The starting design is a 73-residue minibinder modelled against a bacterial tetratricopeptide repeat protein.

Target sequence: MALSLGADLEERFLAIAKRGRTAWLTGDIAEAEHHFLEGWGMIPEPKSAYDYGQMSSYGIAVFYRDTAQFEKAKEWAAMARNTYGEGEASTEYMDELAATIEFESGNLDAAFALFEPQYRKYGRRVFEGHKKEFIDFIKSRKKTG

Starting binder: GFVEDAFAFIRDFMLRPNNFLLEPPDFDAFIAAIRESDDPDLDDEIREELVEGFKSLKKMHKVLSLFSAPEIQ

Predicted starting complex, target first:
Amino acid sequence: MALSLGADLEERFLAIAKRGRTAWLTGDIAEAEHHFLEGWGMIPEPKSAYDYGQMSSYGIAVFYRDTAQFEKAKEWAAMARNTYGEGEASTEYMDELAATIEFESGNLDAAFALFEPQYRKYGRRVFEGHKKEFIDFIKSRKKTG
Amino acid sequence: GFVEDAFAFIRDFMLRPNNFLLEPPDFDAFIAAIRESDDPDLDDEIREELVEGFKSLKKMHKVLSLFSAPEIQ
């Protein structure tokens, strides 16, 4: 089980991350990035020992994906694989993240290759929480494949 | 039973946390139910493990929501 931050450090992390989200909502992507990376820097080393290291690396990858910074999104998805470590569930969760990054960047073959095994294993439940365009894409490729 | 269902929910959340970002479960209600349950399979050690599990899910949901794009209606 990953370590928790102490209450004081946790409060400071959440305040910084909230400033990052506020900047994002107002359209200041560079400021949002600065705050999210500042929060990452507050987490003790090794980052992989901490639940906030896992969650922050994943969240930063999502931020870069959703702001169309796909090279950085891939870098932080790799960081998230490191912080989440090895294991079937961790690997599947990271493959799913990677698939969404590939999809948004237009690398459709890679996206399908990463996601299709989970659809095969878990069925239609795997689509819950994903945007409609991604779901339609996977279903379209499965139909022709 | 109740204990198996609670662990299954934790596993489902950990596998697919994105499923819960827009409509999160009532984590505090789950924790209260675990604390109040008299299920014979729920000893003190398992009860504590489940409570801490749901607290961790609540934390994960809070943190990941801060990295979400703004919703558009």

The binder's fourth helix and the following loop lie along the target's helices, with binder Phe67 against the target's Phe36, Gly59 and Ile60, and binder Lys59 paired with the target's Asp51. A second patch, from binder Asp12 to Asn19, meets the target around Tyr93, Glu96 and Tyr122 through Gly129. All structures and outcomes here come from computation, and none from measurement.

## Candidate 1: M14F

Met14, in the binder's first helix, only grazes the target's Tyr93. Binding-wise, the M14F variant is predicted to be about unchanged. The phenylalanine makes the same glancing contact, so the ring apparently finds little extra surface to cover. The starting design remains the parent sequence, on which the next candidate is built.

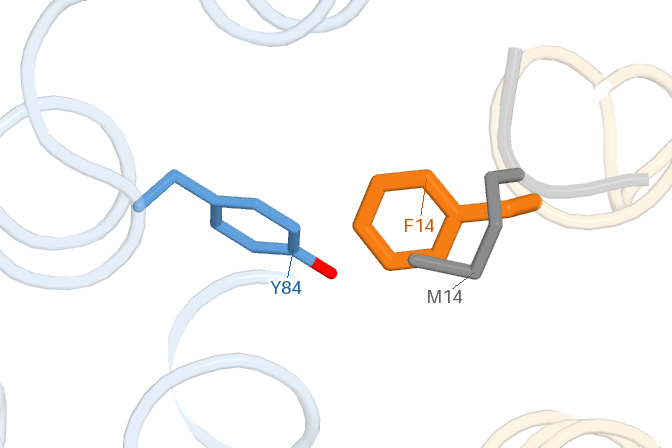
M14F near the target's Tyr84, with the old side chain in gray, the new one in orange and target residues in blue. The close-ups each come from a single predicted structure, whose polar contacts are dashed; a bond that most other predictions lack is treated as absent in the text.

## Candidate 2: L15I/F67I/A69S

Binder Leu15 rests on the target's Tyr122, Phe67 on its Phe36, Gly59 and Ile60, and Ala69 on its Trp24. Let's talk about L15I/F67I/A69S: it is predicted to hurt binding. No reliable pose emerges. Replacing a broad ring with a short, branched side chain could spoil the packing at 67, but the substitutions cannot be judged separately.

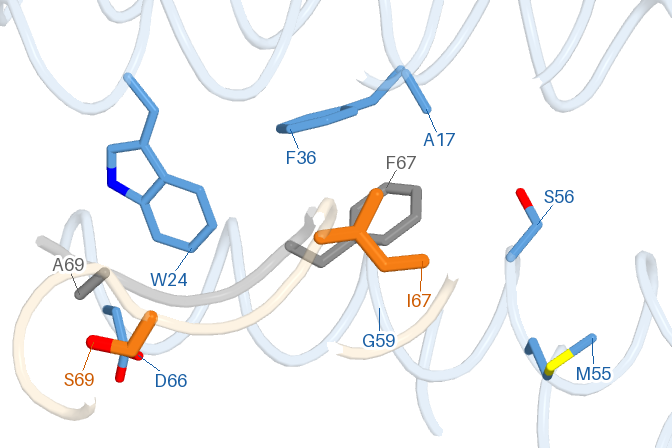
F67I and A69S, with target residues including Trp24, Phe36 and Gly59.

## Candidate 3: L66V/F67M

In the fourth helix, Leu66 lies against the target's Ala17 and Lys18, next to the binder's Phe67 and its nonpolar site. L66V/F67M renders the binder less potent in the prediction, and its placement becomes uncertain. Both replacements are hydrophobic, which suggests that shape matters along this stretch too. Valine is also shorter than leucine and less comfortable in a helix.

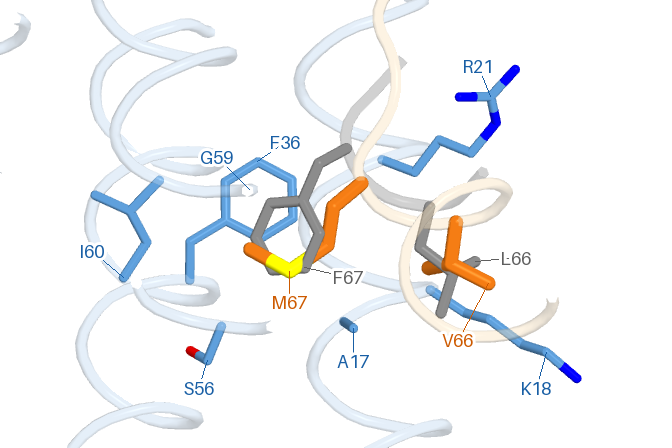
L66V and F67M, with target residues including Ala17, Lys18, Phe36 and Ile60.

## Candidate 4: N19S/F67Q/A69Y

Asn19, in the binder's second helix, hydrogen-bonds to the target's Glu128 and the backbone of Gly129. Phe67 and Ala69 sit at the target's Phe36 and Trp24, respectively. Should N19S/F67Q/A69Y be made, recognition of the target is expected to deteriorate. There is no dependable pose to inspect. A polar amide in the nonpolar site at 67 is a plausible cost, though either of the other substitutions may contribute.

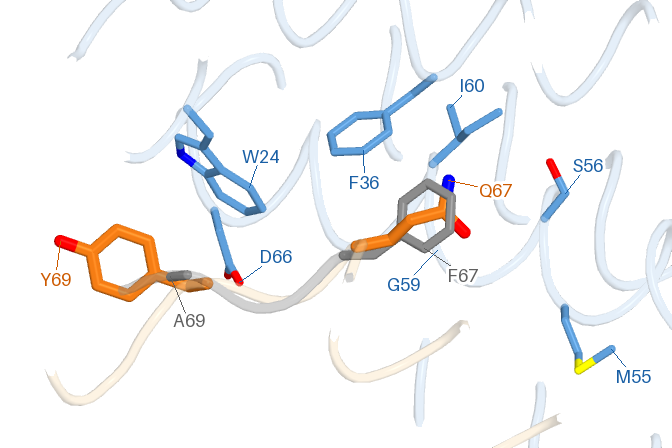
F67Q and A69Y, with target residues including Trp24, Phe36 and Ile60.

## Candidate 5: M60Q

Met60, in the fourth helix, only brushes the target's Met55 and Tyr84. Modeling suggests that, upon M60Q, the binder gains affinity, and this becomes the parent sequence.

Gln60 settles against the target's Met55. Elsewhere, binder Leu15 picks up the target's Ala89, and both Leu15 and Arg16 reach its Tyr93. The binder's Asp12 loses its salt bridge to target Arg125, and its Lys59 leaves Met55. Glutamine may suit a partly exposed position, packing with its stem while its amide stays wet, although the distant changes could matter as much.

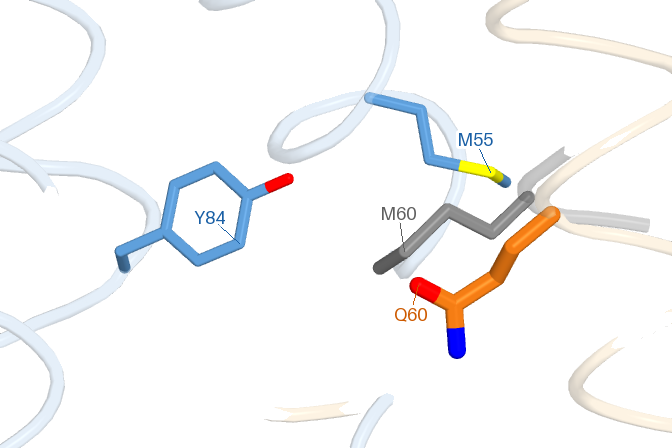
M60Q with the target's Met55 and Tyr84.

## Candidate 6: A69K/I72A

In the binder's tail, Ala69 touches the target's Trp24, while Ile72 skims its Asp66. In simulations of the complex, A69K/I72A is predicted to bind more favorably than the parent sequence, and both substitutions are carried forward.

Lys69 stays on Trp24, and Ala72 has no lasting contact. Binder Ser68 adds a hydrogen bond to the target's Arg21 and Pro70 gains Trp24, while Leu15 loses the target's Tyr93. Lysine's long stem can lie along an indole ring, and the target's acidic Asp66 is nearby, but neither substitution is tested alone.

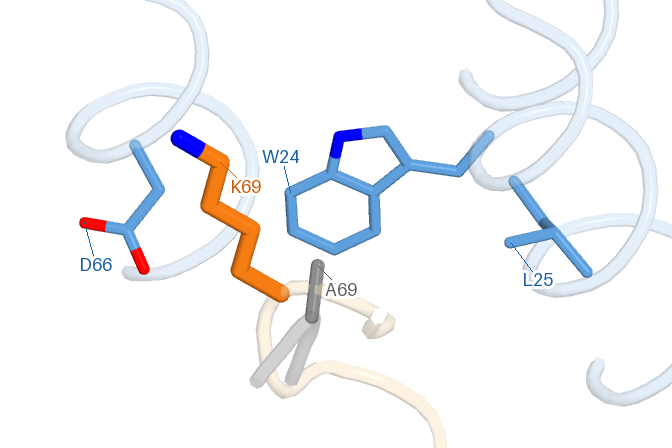
A69K with the target's Trp24, Leu25 and Asp66.

## Candidate 7: N19A

In the current parent sequence, binder Asn19 no longer holds a steady contact with the target. Binding-wise, the N19A variant is predicted to be impaired.

Ala19 rests on the target's Glu128, and binder Asp12, Leu15 and Arg16 regain the target's Arg125, Tyr122 and Val126, respectively. However, Arg16 loses its packing on Tyr93 and its hydrogen bonds to the backbone of Val126 and Glu128. The cost may therefore be indirect, arising from how the arginine sits.

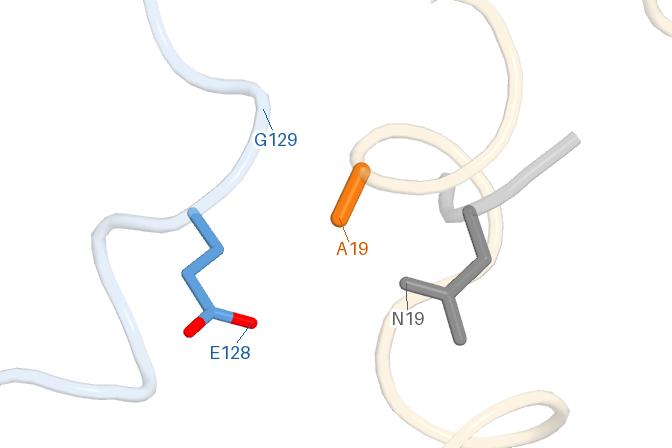
N19A with the target's Glu128 and Gly129.

## Candidate 8: K59L

Binder Lys59 forms a salt bridge with the target's Asp51, hydrogen-bonds to Ser4 and leans on Tyr52. Let's talk about K59L: the prediction is that it hurts binding. Leu59 only skirts the target's Glu10, Asp51 and Tyr52, and binder Leu15 regaining Tyr93 does not make up for that. This acidic corner seems to need lysine's reach and positive charge.

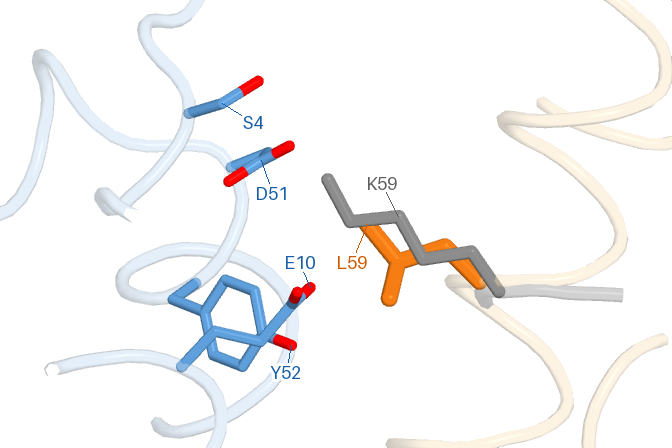
K59L with the target's Ser4, Glu10, Asp51 and Tyr52.

## Candidate 9: N18D/K59Q/L64A

Binder Asn18 lies loosely near the target's Tyr58, Glu96 and Glu128 through His130. Lys59 pairs with the target's Asp51, and Leu64 covers its Met55 and Tyr58. N18D/K59Q/L64A renders the binder far less potent in the model, with no trustworthy pose. Each substitution carries a possible cost: aspartate brings negative charge near glutamates, glutamine cannot form the salt bridge, and alanine covers little surface.

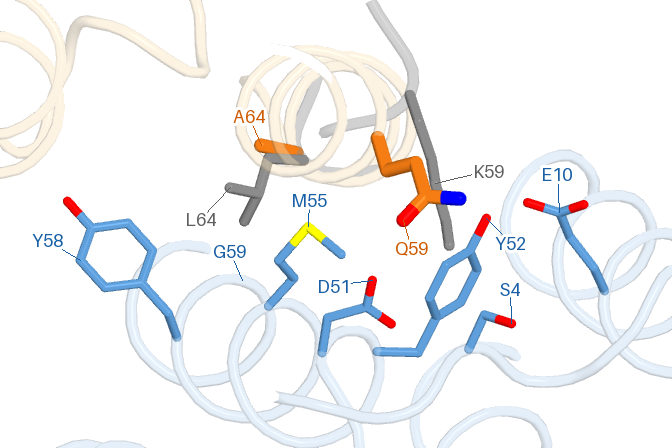
K59Q and L64A, with target residues including Asp51, Tyr52, Met55 and Tyr58.

## Candidate 10: F67M

Binder Phe67 now sits among the target's Phe36, Ser56, Gly59 and Ile60. Should F67M be made alone, recognition is expected to deteriorate.

Met67 touches the same residues, and binder Lys59 regains the target's Met55, but binder Leu21 and Leu22 lose the target's Val62 and Gly129, respectively. A flat, rigid ring probably fills the space over target Gly59 better than a flexible chain does, even when their neighbors are identical.

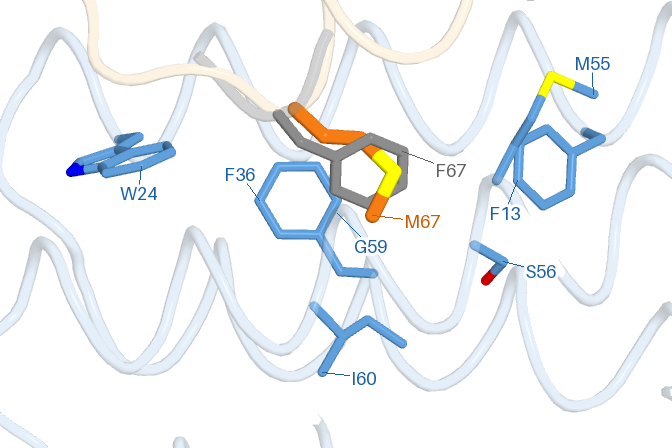
F67M, with target residues including Phe13, Phe36, Gly59 and Ile60.

## Candidate 11: K59P/L64Q

Both positions are in the fourth helix, where Lys59 engages the target's Ser4, Asp51 and Tyr52, and Leu64 its Met55 and Tyr58. Modeling suggests that, upon K59P/L64Q, the binder loses a great deal of affinity, and no convincing pose is found. Proline removes the charge and may distort the helix, while glutamine makes a hydrophobic contact polar. Their shares of the loss are unknown.

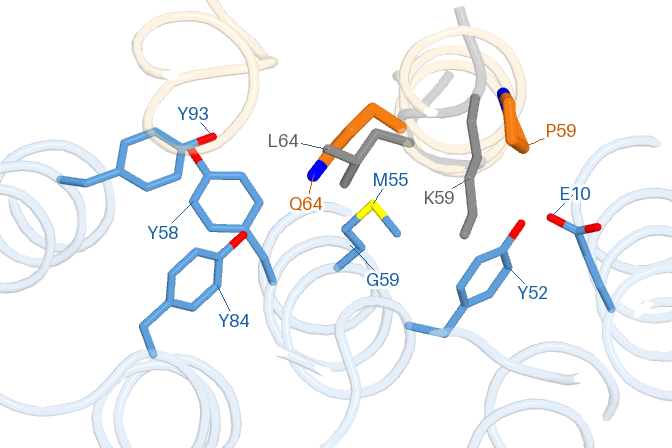
K59P and L64Q, with target residues including Glu10, Tyr52, Met55 and Tyr58.

## Candidate 12: Q60V/P70K

Binder Gln60 touches the target's Met55, and Pro70 lies on its Trp24 and Leu25. In simulations, Q60V/P70K is predicted to bind less favorably than the parent sequence.

The pose shifts. Val60 keeps Met55, but Lys70 gives up the proline's packing for a backbone hydrogen bond to the target's Arg21. Binder Phe67 and Lys69 gain the target's Phe13 and Leu25, respectively, while Arg16 loses Tyr93 and its bonds to the target backbone. Either substitution could be behind the movement.

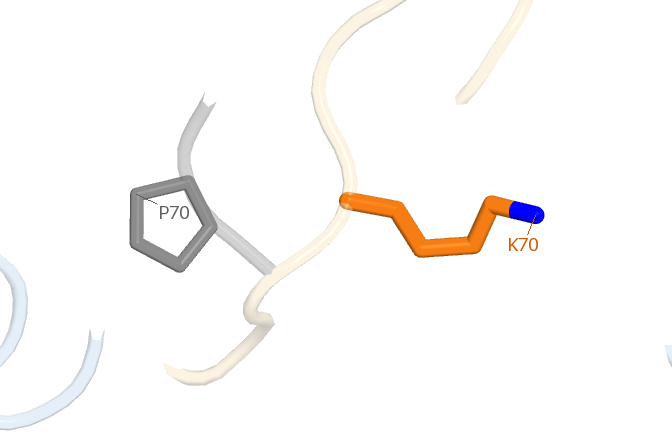
P70K, with the old binder laid onto the new pose and no target residue close enough to be drawn.

## Candidate 13: K59A/P70G

Binder Lys59 holds the target's Ser4, Asp51 and Tyr52, while Pro70 covers its Trp24 and Leu25. Binding-wise, K59A/P70G is computed to be impaired.

Ala59 makes no persistent contact, and Gly70 only grazes the target's Arg21. Binder Lys69 gains the target's Leu25, but Ser65 and Ser68 each lose a hydrogen bond to Arg21. The missing salt bridge and a more flexible tail may both contribute.

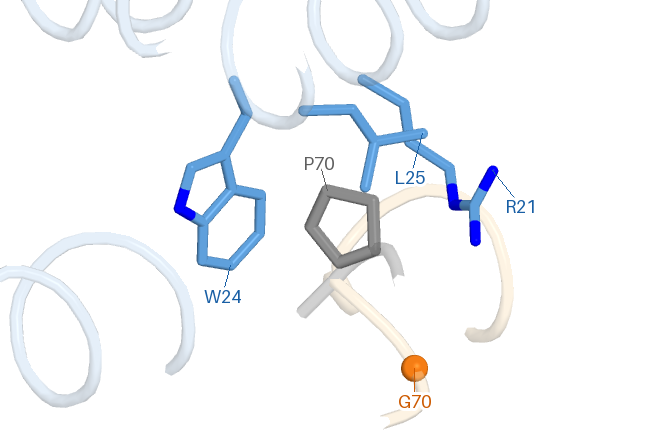
P70G with the target's Arg21, Trp24 and Leu25.

## Candidate 14: P70Y

Let's talk about P70Y, which changes only the binder proline resting on the target's Trp24 and Leu25. It is predicted to hurt binding.

Tyr70 bonds to the target's Arg21 through its backbone, but its ring does not take over the packing. Binder Ser68 loses a hydrogen bond to Arg21 and Leu21 leaves target Val62, although the Asp12 salt bridge returns. Lysine, glycine and tyrosine all miss the proline's contacts, suggesting that its compact ring and restricted backbone position the tail.

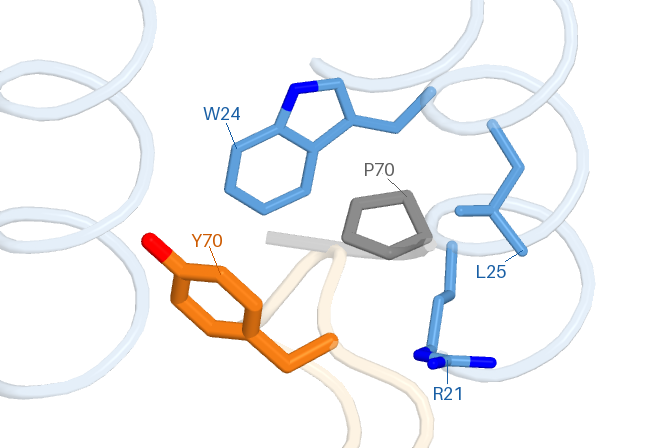
P70Y with the target's Arg21, Trp24 and Leu25.

## Candidate 15: R16V/K62D/F67T

Binder Arg16 lies on the target's Tyr93, pairs with Glu96, and hydrogen-bonds to His130 and the backbone of Val126 and Glu128. Lys62 rests on the target's Leu14, and Phe67 occupies the site at Phe36. R16V/K62D/F67T renders the binder much less potent in the prediction.

Val16 touches only the target's Glu128, and Asp62 has no stable contact. Thr67 keeps Phe36 and Gly59 and bonds to the Gly59 backbone, but loses Ser56 and Ile60. Shortening all these side chains probably gives up too much surface.

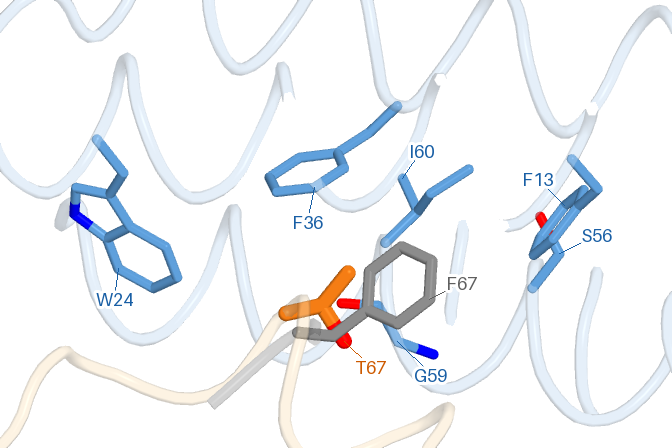
F67T, with target residues including Phe36, Ser56, Gly59 and Ile60.

## Candidate 16: R16F/N19A/S65V

Binder Arg16 has its polar network around the target's Glu96, Asn19 has no steady partner, and Ser65 bonds through its backbone to the target's Arg21. Should R16F/N19A/S65V be made, recognition is expected to improve, and all three substitutions are kept.

Phe16 packs against the target's Tyr122, Arg125 and Val126, Ala19 meets Glu128, and Val65 preserves the backbone bond. Binder Asp12 and Leu15 recover Arg125 and Tyr122, and Asn18 bonds to the target's Tyr58, while Pro17 and Leu21 lose some packing.

N19A alone was predicted to weaken binding, perhaps by unsettling Arg16, a cost that might vanish once phenylalanine is there. Still, the contributions of R16F and S65V are not separated.

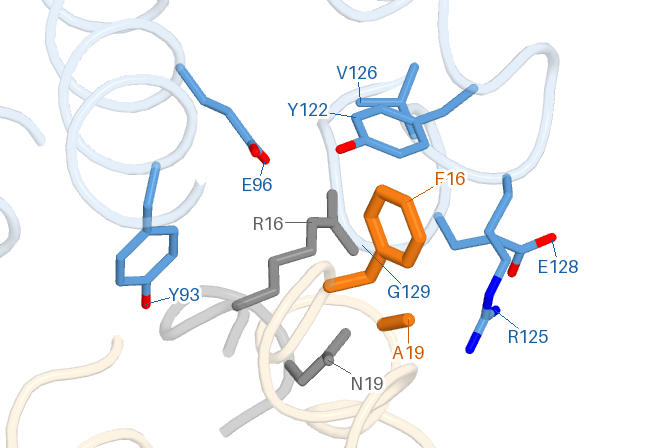
R16F and N19A, with target residues including Tyr122, Arg125, Val126 and Glu128.

## What this target wants

The best design overall carries R16F/N19A/M60Q/S65V/A69K/I72A. It is predicted to bind far better than the start, with a confidently modelled interface.

Final binder: GFVEDAFAFIRDFMLFPNAFLLEPPDFDAFIAAIRESDDPDLDDEIREELVEGFKSLKKQHKVLVLFSKPEAQ

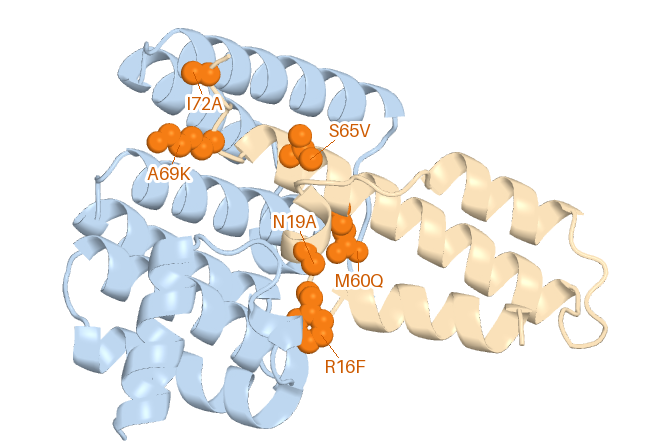
The final complex, with the target in pale blue, the binder in pale orange and the side chains that differ from the start as orange spheres.

The predictions favor phenylalanine at binder position 67, among the target's Phe13, Phe36, Gly59 and Ile60, and lysine at 59, reaching its Ser4 and Asp51. They also favor proline at 70 on the target's Trp24 and Leu25, and glutamine over methionine at 60. Binder Val63, Leu64 and Leu66 supply the surrounding hydrophobic contacts, while the backbone at 65 and 68 holds the target's Arg21.

Supported only in combination are lysine at binder position 69, beside the target's Trp24 and Asp66, and phenylalanine at 16 with alanine at 19, facing its Tyr122 through Glu128. In that patch, binder Asp12 pairs with the target's Arg125.

The predictions argue against smaller or polar side chains at 67, removing the charge at 59, replacing Pro70, or putting alanine at 19 while arginine remains at 16.